# Reshaping a minibinder on a DUF305 domain-containing protein

The surface covered by the binder was a largely helical face of a DUF305 domain-containing protein from Actinomycetes, bordered by a methionine-rich loop. It mixed nonpolar side chains with glutamines and acidic residues, and a 78-residue minibinder lay across it. All structures and outcomes here were computed rather than measured, with effects on binding inferred from models of the complex.

Target sequence: MTFAQGMIPHHQQAIEMTDMLLGKQSIDPEVISLANEIKNAQGPEIEQMQGWLQEWGASSSPAPAPTGAAMPGHDMPGHQMPSGDMGDMPGMGSGDHGMMSEVDMAALQNAQGAEASRLFLTQMIAHHKGAIMMAQEEIEIGQFPAAVEMARNIVSSQQAEIDTMQGMLNK

Starting binder: MSPLEEFFDYMADMYFRSFRKAMKEAGGKDLELFIFALSRARNALDWQLKNIKDPELRIRIYERFLEKEIDFIDEFYQ

Computed backbone of the complex, before any changes:
Amino acid sequence: MTFAQGMIPHHQQAIEMTDMLLGKQSIDPEVISLANEIKNAQGPEIEQMQGWLQEWGASSSPAPAPTGAAMPGHDMPGHQMPSGDMGDMPGMGSGDHGMMSEVDMAALQNAQGAEASRLFLTQMIAHHKGAIMMAQEEIEIGQFPAAVEMARNIVSSQQAEIDTMQGMLNK
Amino acid sequence: MSPLEEFFDYMADMYFRSFRKAMKEAGGKDLELFIFALSRARNALDWQLKNIKDPELRIRIYERFLEKEIDFIDEFYQ
């Protein structure tokens, strides 16, 4: 279930971004409304994807002990430390897929007013484009019908949101 | 561990690893960035647990997160 494993953390960051924006003062009401729409759409999708991960564990053999061990014959004791960014999450492949760095998140947290609105919109557009790329891959190669359906909905809805956000930035 | 527990455990590892990278790039002792990282980690945990109704599962996820958080805090004071 590669799609759910990558999309869950991707969606969680989007909600964190909306929460940062919604906690600020002097934000344009249109941007506030959009942030709430994004949050309200992505929360239920996280819950559904978490449910799929639980179901897949129940329908397959439990993870063998030892949990978290590398594959036999591939372990090198001095080389088992993975790199430290979100791009290494299962289901995301090797790219960042539009994920915000910790510096990007700090910048959003520290921004105020109109600057915060523009930064949020700019960051969220890039973030949505990453989600669309992940969803398009699931549509193309996915074998779980419910995940493919969610991916189709993500592509259409998040493209519409990108268009809306781009319109807001062009004002 | 269940697949969901394993996934949450891996996500927590990646969050704190990302925070350590950001702290290193900022020069190691940025208190405001450190407090921000702790707050973000706790918000992420709260969101992850929001949909988990089994109290024993919630406790296990929380305990594993707490272990990683303690390691992160200890490293800041070194």
């Amino acid at each position: 279930m590669t799609f759910a494993q990558g999309m869950i953390p991707h969606h969680q960051q989007a909600i964190e971004m909306t929460d940062m924006l919604l906690g600020k003062q002097s934000i344009d009401p249109e941007v506030i409304s959009l942030a709430n729409e994004i949050k309200n759409a992505q929360g239920p999708e996280i819950e559904q994807m978490q449910g799929w991960l639980q179901e897949w564990g129940a329908s397959s053999s439990p993870a063998p002990a030892p949990t978290g061990a590398a594959m036999p014959g591939h372990d090198m004791p001095g080389h088992q430390m993975p790199s430290g960014d979100m791009g290494d999450m299962p289901g995301m492949g090797s790219g960042d897929h539009g994920m915000m760095s910790e510096v990007d998140m700090a910048a959003l947290q520290n921004a105020q007013g109109a600057e915060a609105s523009r930064l949020f919109l700019t960051q969220m557009i890039a973030h949505h484009k990453g989600a669309i790329m992940m969803a398009q891959e699931e549509i193309e190669i996915g074998q779980f019908p419910a995940a493919v359906e969610m991916a189709r909905n993500i592509v259409s809805s998040q493209q519409a949101e990108i268009d809306t956000m781009q319109g807001m930035l062009n004002k | 561990m269940s697949p969901l527990e394993e996934f949450f455990d891996y996500m927590a590892d990646m969050y704190f690893r990302s925070f350590r990278k950001a702290m290193k790039e900022a020069g190691g002792k940025d208190l405001e960035l450190f407090i921000f990282a702790l707050s973000r980690a706790r918000n992420a945990l709260d969101w992850q647990l929001k949909n988990i109704k089994d109290p024993e599962l919630r406790i296990r996820i929380y305990e594993r997160f707490l272990e990683k958080e303690i390691d992160f805090i200890d490293e800041f004071y070194q």

At the start, the binder's first helix ran from the target's Leu53 and Gly57, past Ile8 and Met89, to Glu102. Its second helix reached the target's Met20, Met105 and Ile15. Each trial was compared with the template, the best design up to that point.

## Trial 1: R17S/A37F

With R17S/A37F, predicted affinity rose sharply. In the binder's first helix, Arg17 had lain against the target's Pro82 and Gly84 and hydrogen-bonded to the Pro82 backbone; serine bonded to the Gly84 backbone instead. In the second helix, Ala37 had made no consistent contact, whereas phenylalanine reached the target's Glu102, where a ring could cover the aliphatic part of the side chain. The pose also shifted, and this trial alone could not apportion the credit. The double variant became the template.

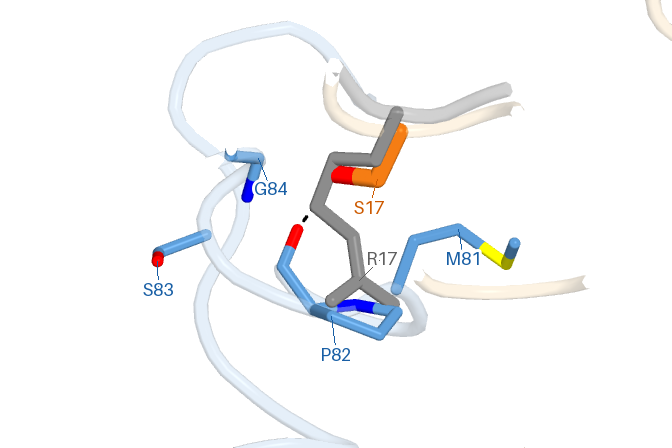
R17S beside target residues Met81 to Gly84, with the old side chain gray, the new one orange and the target blue, as in the other close-ups. Here and below, any dashes link polar atoms that lie close in one sampled model; some don't hold up in repeat predictions, and the text doesn't count them.

## Trial 2: S17R

The reversion S17R scored about level with the template. Arginine gave up the bond to the target's Gly84 and returned to Pro82, while binder Lys50 gained a salt bridge to target Glu47. Because this variant differed from the start only by A37F, the phenylalanine probably accounted for the earlier gain. The template kept Ser17.

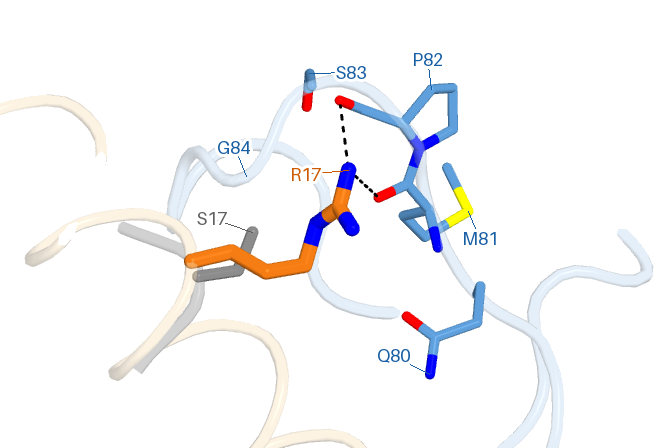
S17R with target residues Gln80 to Gly84.

## Trial 3: F19K/R20K

F19K/R20K ranked far worse and yielded no reliable model of the complex. In the first helix, Phe19 had rested against the target's Glu102, while Arg20 had no regular partner. Losing the ring was the likelier cause, although the changes were not separated, and a lysine near a glutamate evidently did not guarantee a useful pairing.

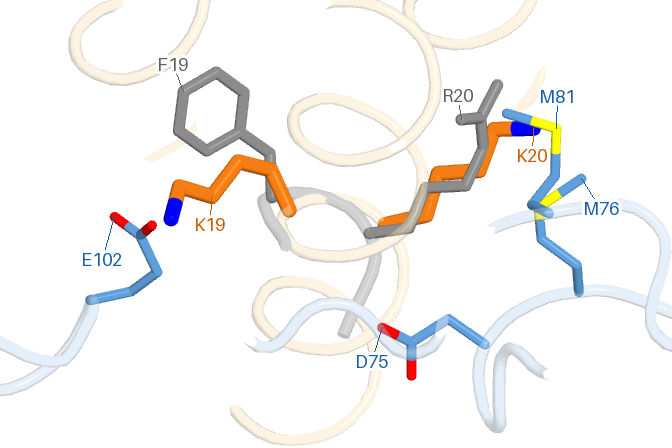
F19K/R20K laid onto the earlier design's pose, with target Asp75, Met76, Met81 and Glu102.

## Trial 4: K21R/F36L

A large predicted loss followed K21R/F36L. The binder's Lys21 had formed a salt bridge with target Asp85, which arginine did not maintain despite its like charge. In the second helix, Phe36 had spanned the target's Met20, Met105, Ala106 and Gln109; the smaller leucine reached only Gln109. The pose moved, and either seemingly conservative change could have been responsible.

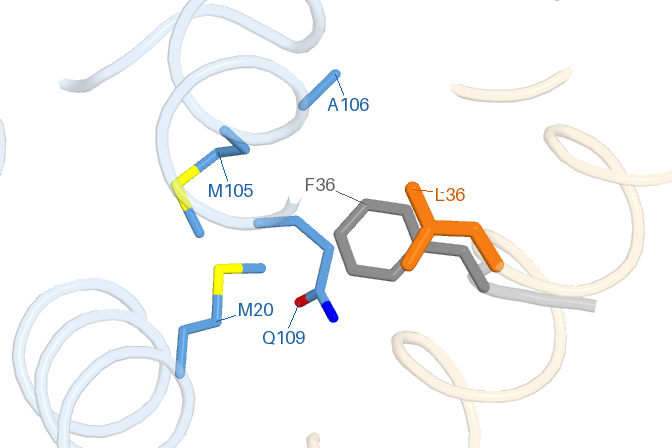
F36L with target Met20, Met105, Ala106 and Gln109.

## Trial 5: Y15F/A44Y

Y15F/A44Y scored below the template. Binder Tyr15 had hydrogen-bonded to the target's Gln12 and touched Met86, and phenylalanine, lacking the hydroxyl, kept neither contact. In the second helix, Tyr44 leaned on Gln12, which alanine had only grazed. The exchange was unfavorable overall, but neither change could be blamed individually.

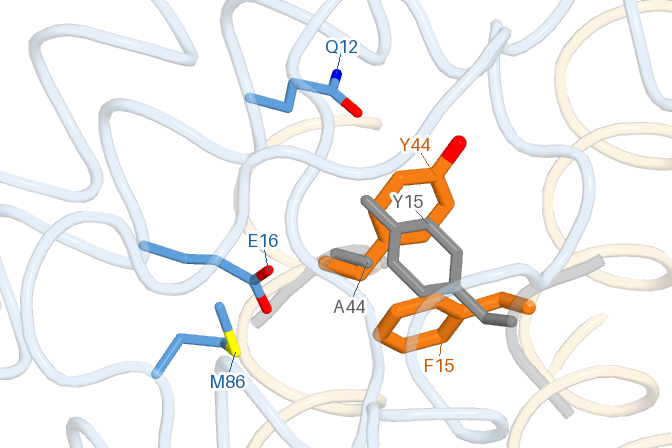
Y15F/A44Y with target Gln12, Glu16 and Met86.

## Trial 6: S17L

S17L left predicted affinity essentially unchanged. Leucine traded the serine's hydrogen bond to target Gly84 for nonpolar contact with Pro82. With serine, arginine and leucine performing alike, this position beside the target loop appeared tolerant. Ser17 stayed.

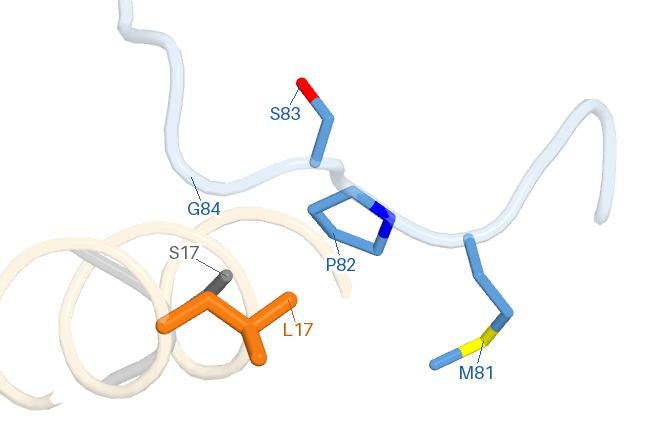
S17L with target residues Met81 to Gly84.

## Trial 7: Y15R

The modelled interaction became stronger with Y15R. Arginine only brushed the target's Gln12 and Met86, giving up the tyrosine's hydrogen bond and closer fit, so the contacts did not explain the gain. A positive charge may have suited this acidic surface, although no salt bridge appeared. The tyrosine's bond was evidently dispensable, and Arg15 entered the template.

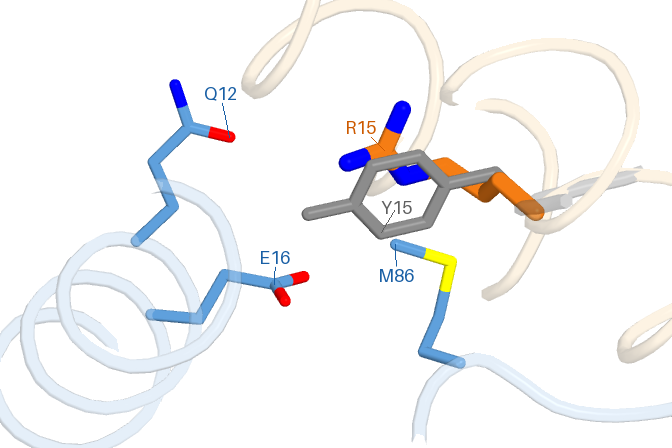
Y15R with target Gln12, Glu16 and Met86.

## Trial 8: S18R

Predicted affinity fell with S18R. In the first helix, Ser18 had sat against the target's Asp85 and Glu102 and hydrogen-bonded to the latter. Arginine touched Met86 and made a salt bridge with Glu102, but the pose shifted and the binder's Ala22 and Phe37 both lost that glutamate. The long side chain seemed to disrupt more than its charge repaid.

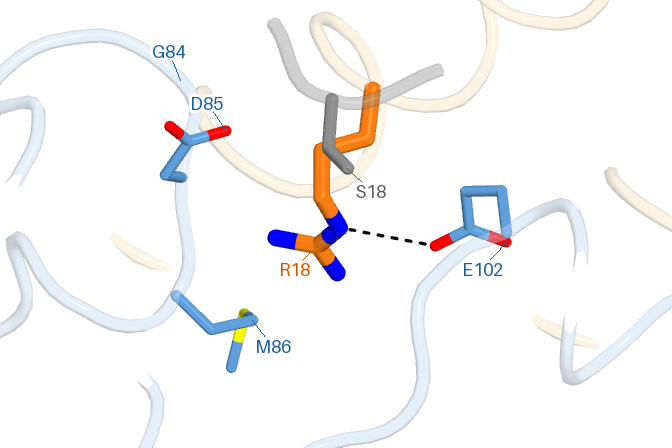
S18R with target Gly84, Asp85, Met86 and Glu102.

## Trial 9: S2D/F7L

S2D/F7L ranked far below the template. Near the binder's amino terminus, Asp2 added a hydrogen bond to target Gln54, where serine had no steady partner. Phe7 had bridged the target's Gln5, Ile8, Leu53 and Met89, but leucine retained only Gln5 and Ile8, and binder Met11 also lost Ile8. Poorer filling of this largely nonpolar patch plausibly outweighed the new bond.

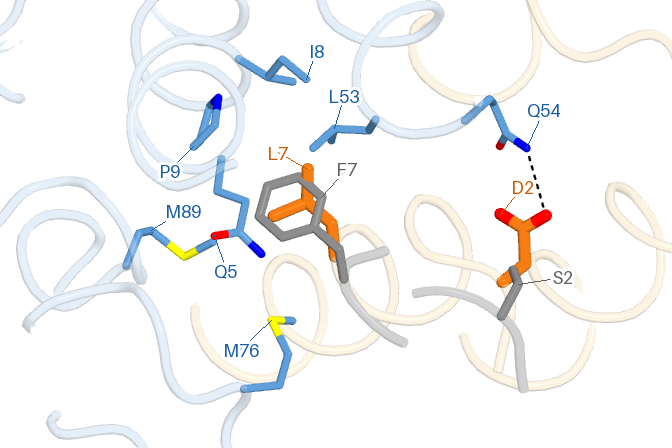
S2D/F7L with target Gln5, Ile8, Pro9, Leu53, Gln54, Met76 and Met89.

## Trial 10: L4I/S18R

L4I/S18R brought a predicted loss. Isoleucine preserved the contacts of binder Leu4 with the target's Leu53 and Gln54. Arg18 again formed a salt bridge with target Glu102 and now bonded to the Met100 backbone, while binder Asn51 lost its hydrogen bond to target Glu47. S18R had already been unfavorable alone, so it could account for the result without any harm from L4I.

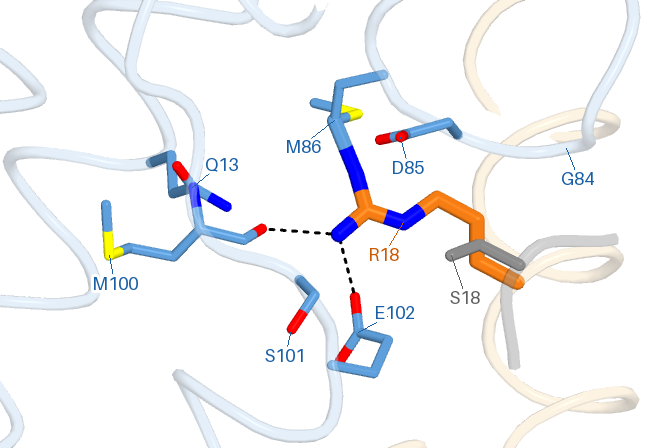
S18R with target Gln13, Gly84 to Met86, and Met100 to Glu102.

## Trial 11: N51R

N51R made the modelled interaction much weaker. Asn51, in the loop after the binder's second helix, had hydrogen-bonded to the target's Glu47. Arginine still touched that residue but formed neither a hydrogen bond nor a salt bridge. The short amide probably offered a geometry that the longer side chain could not reproduce.

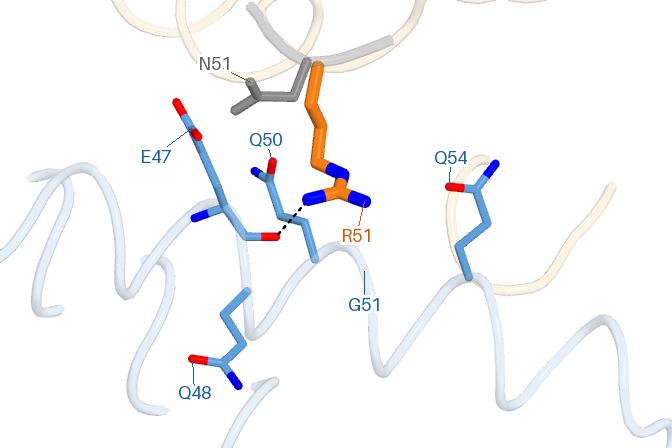
N51R with target Glu47, Gln48, Gln50, Gly51 and Gln54.

## Trial 12: A22R

A22R scored far below the template, and the binder could no longer be placed with confidence. Ala22, in the first helix, had fitted against the target's Glu102. A methyl group needs little space, and arginine may simply have been too large here, whatever its attraction to the glutamate.

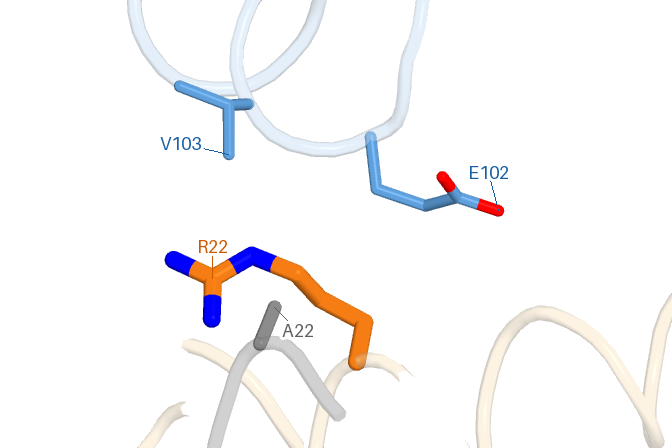
A22R with target Glu102 and Val103.

## Trial 13: I52Y

Predicted affinity dropped steeply with I52Y. This binder loop residue had only skimmed the target's Gln54, and tyrosine made similarly faint contact with Gln50, Gly51 and Gln54. Neighboring Asn51 lost its close fit against target Glu47, although binder Lys50 gained a salt bridge there. The ring may have disturbed the loop, but the contacts did not account for so large a loss.

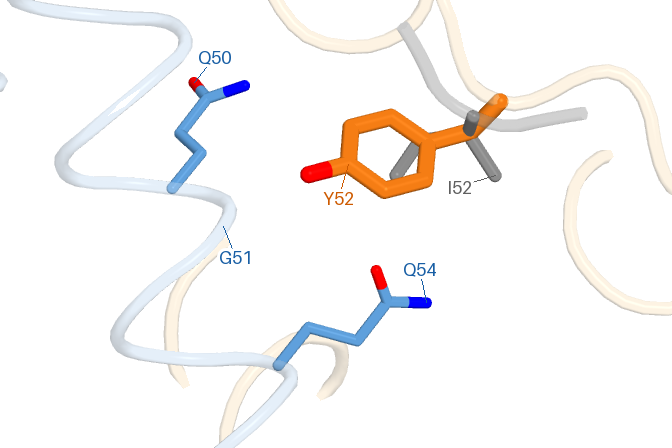
I52Y with target Gln50, Gly51 and Gln54.

## Trial 14: P3N/F19N

P3N/F19N ranked much worse. At the start of the first helix, asparagine kept the proline's contact with target Gly57. Farther along, Asn19 scarcely reached the target's Glu102, which phenylalanine had covered. Both variants lacking Phe19 thus fared badly, suggesting that the ring mattered, though each carried a second change.

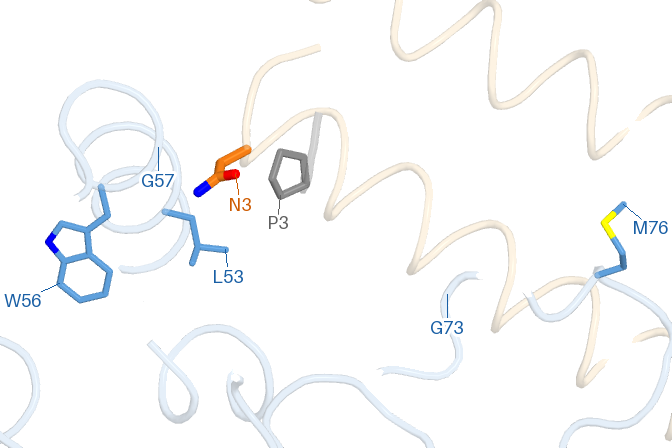
P3N with target Leu53, Trp56, Gly57, Gly73 and Met76.

## Trial 15: M11H/F36N

The outcome of M11H/F36N was a large predicted loss. Binder Met11 had nestled against the target's Ile8 and Pro9; histidine kept Pro9 and bonded to the Gln5 backbone but lost Ile8. Asn36 abandoned the target's Met20, Met105 and Ala106 and hardly reached Gln109. The pose shifted, drawing binder Tyr10 and Met14 off target Met89. Both changes put polar groups on nonpolar patches, and either could have contributed.

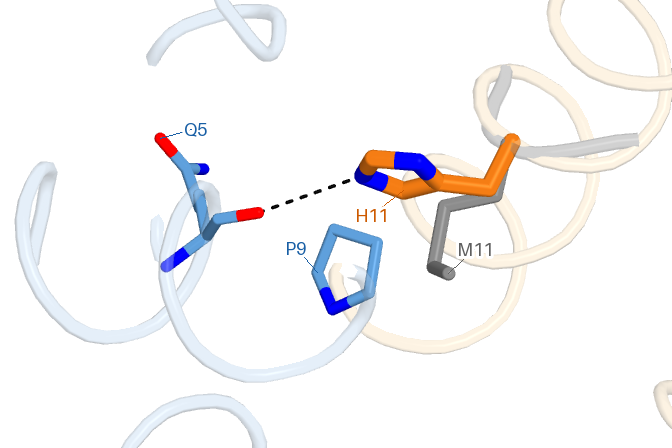
M11H with target Gln5 and Pro9, the old binder laid onto the new pose.

## Trial 16: F7K/R15A

F7K/R15A scored far below the template and gave no dependable binding arrangement. Lysine put a charge where Phe7 had met the target's Gln5, Ile8, Leu53 and Met89, while alanine removed the arginine lying near Gln12 and Met86. Loss of the ring was a plausible cause, consistent with trial 9, but undoing the favorable Arg15 may also have counted.

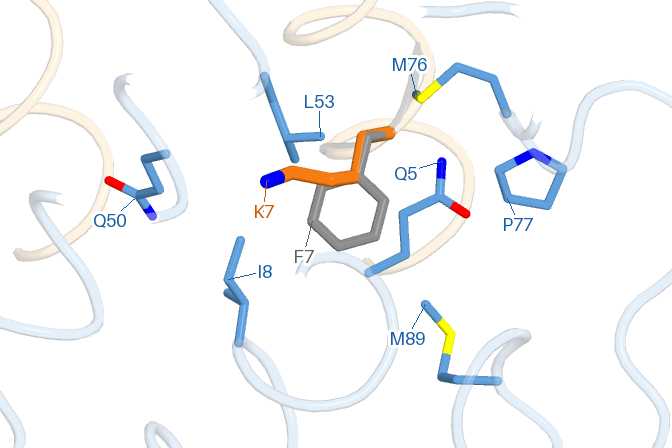
F7K laid onto the earlier design's pose, with target Gln5, Ile8, Gln50, Leu53, Met76, Pro77 and Met89.

## The final design: R17S/A37F/Y15R

The best design was the template from trial 7. It ranked far better than the start, and its interface was modelled with confidence.

Final binder: MSPLEEFFDYMADMRFSSFRKAMKEAGGKDLELFIFFLSRARNALDWQLKNIKDPELRIRIYERFLEKEIDFIDEFYQ

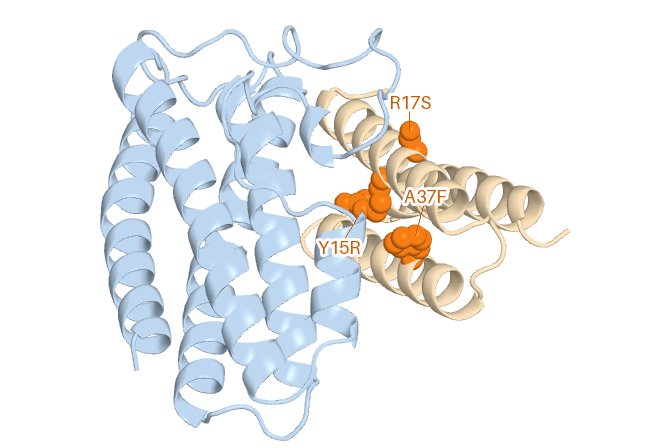
The final complex, with the target pale blue, the binder pale orange and side chains that differ from the start as orange spheres.

The predictions favored large nonpolar side chains on the target's hydrophobic patches: binder Phe7 and Met11 around Ile8, and Phe36 over Met20 and Met105. That evidence came from paired changes, so individual contributions remained uncertain. Around target Glu102, they favored a close fit of small Ser18 and Ala22 with aromatic Phe37 and probably Phe19. Binder Arg40, bridging target Glu16 and Glu102, and Trp47, against Ile15 and Gly43, also carried the interface but were never varied.

Elsewhere, the models preferred arginine to tyrosine at binder position 15 and a short hydrogen-bonding asparagine at 51, while position 17 accepted varied chemistry. They argued against shrinking the interface phenylalanines or making them polar, placing tyrosine at 52, and introducing arginine at 18, 22 or 51 merely because a target glutamate lay nearby.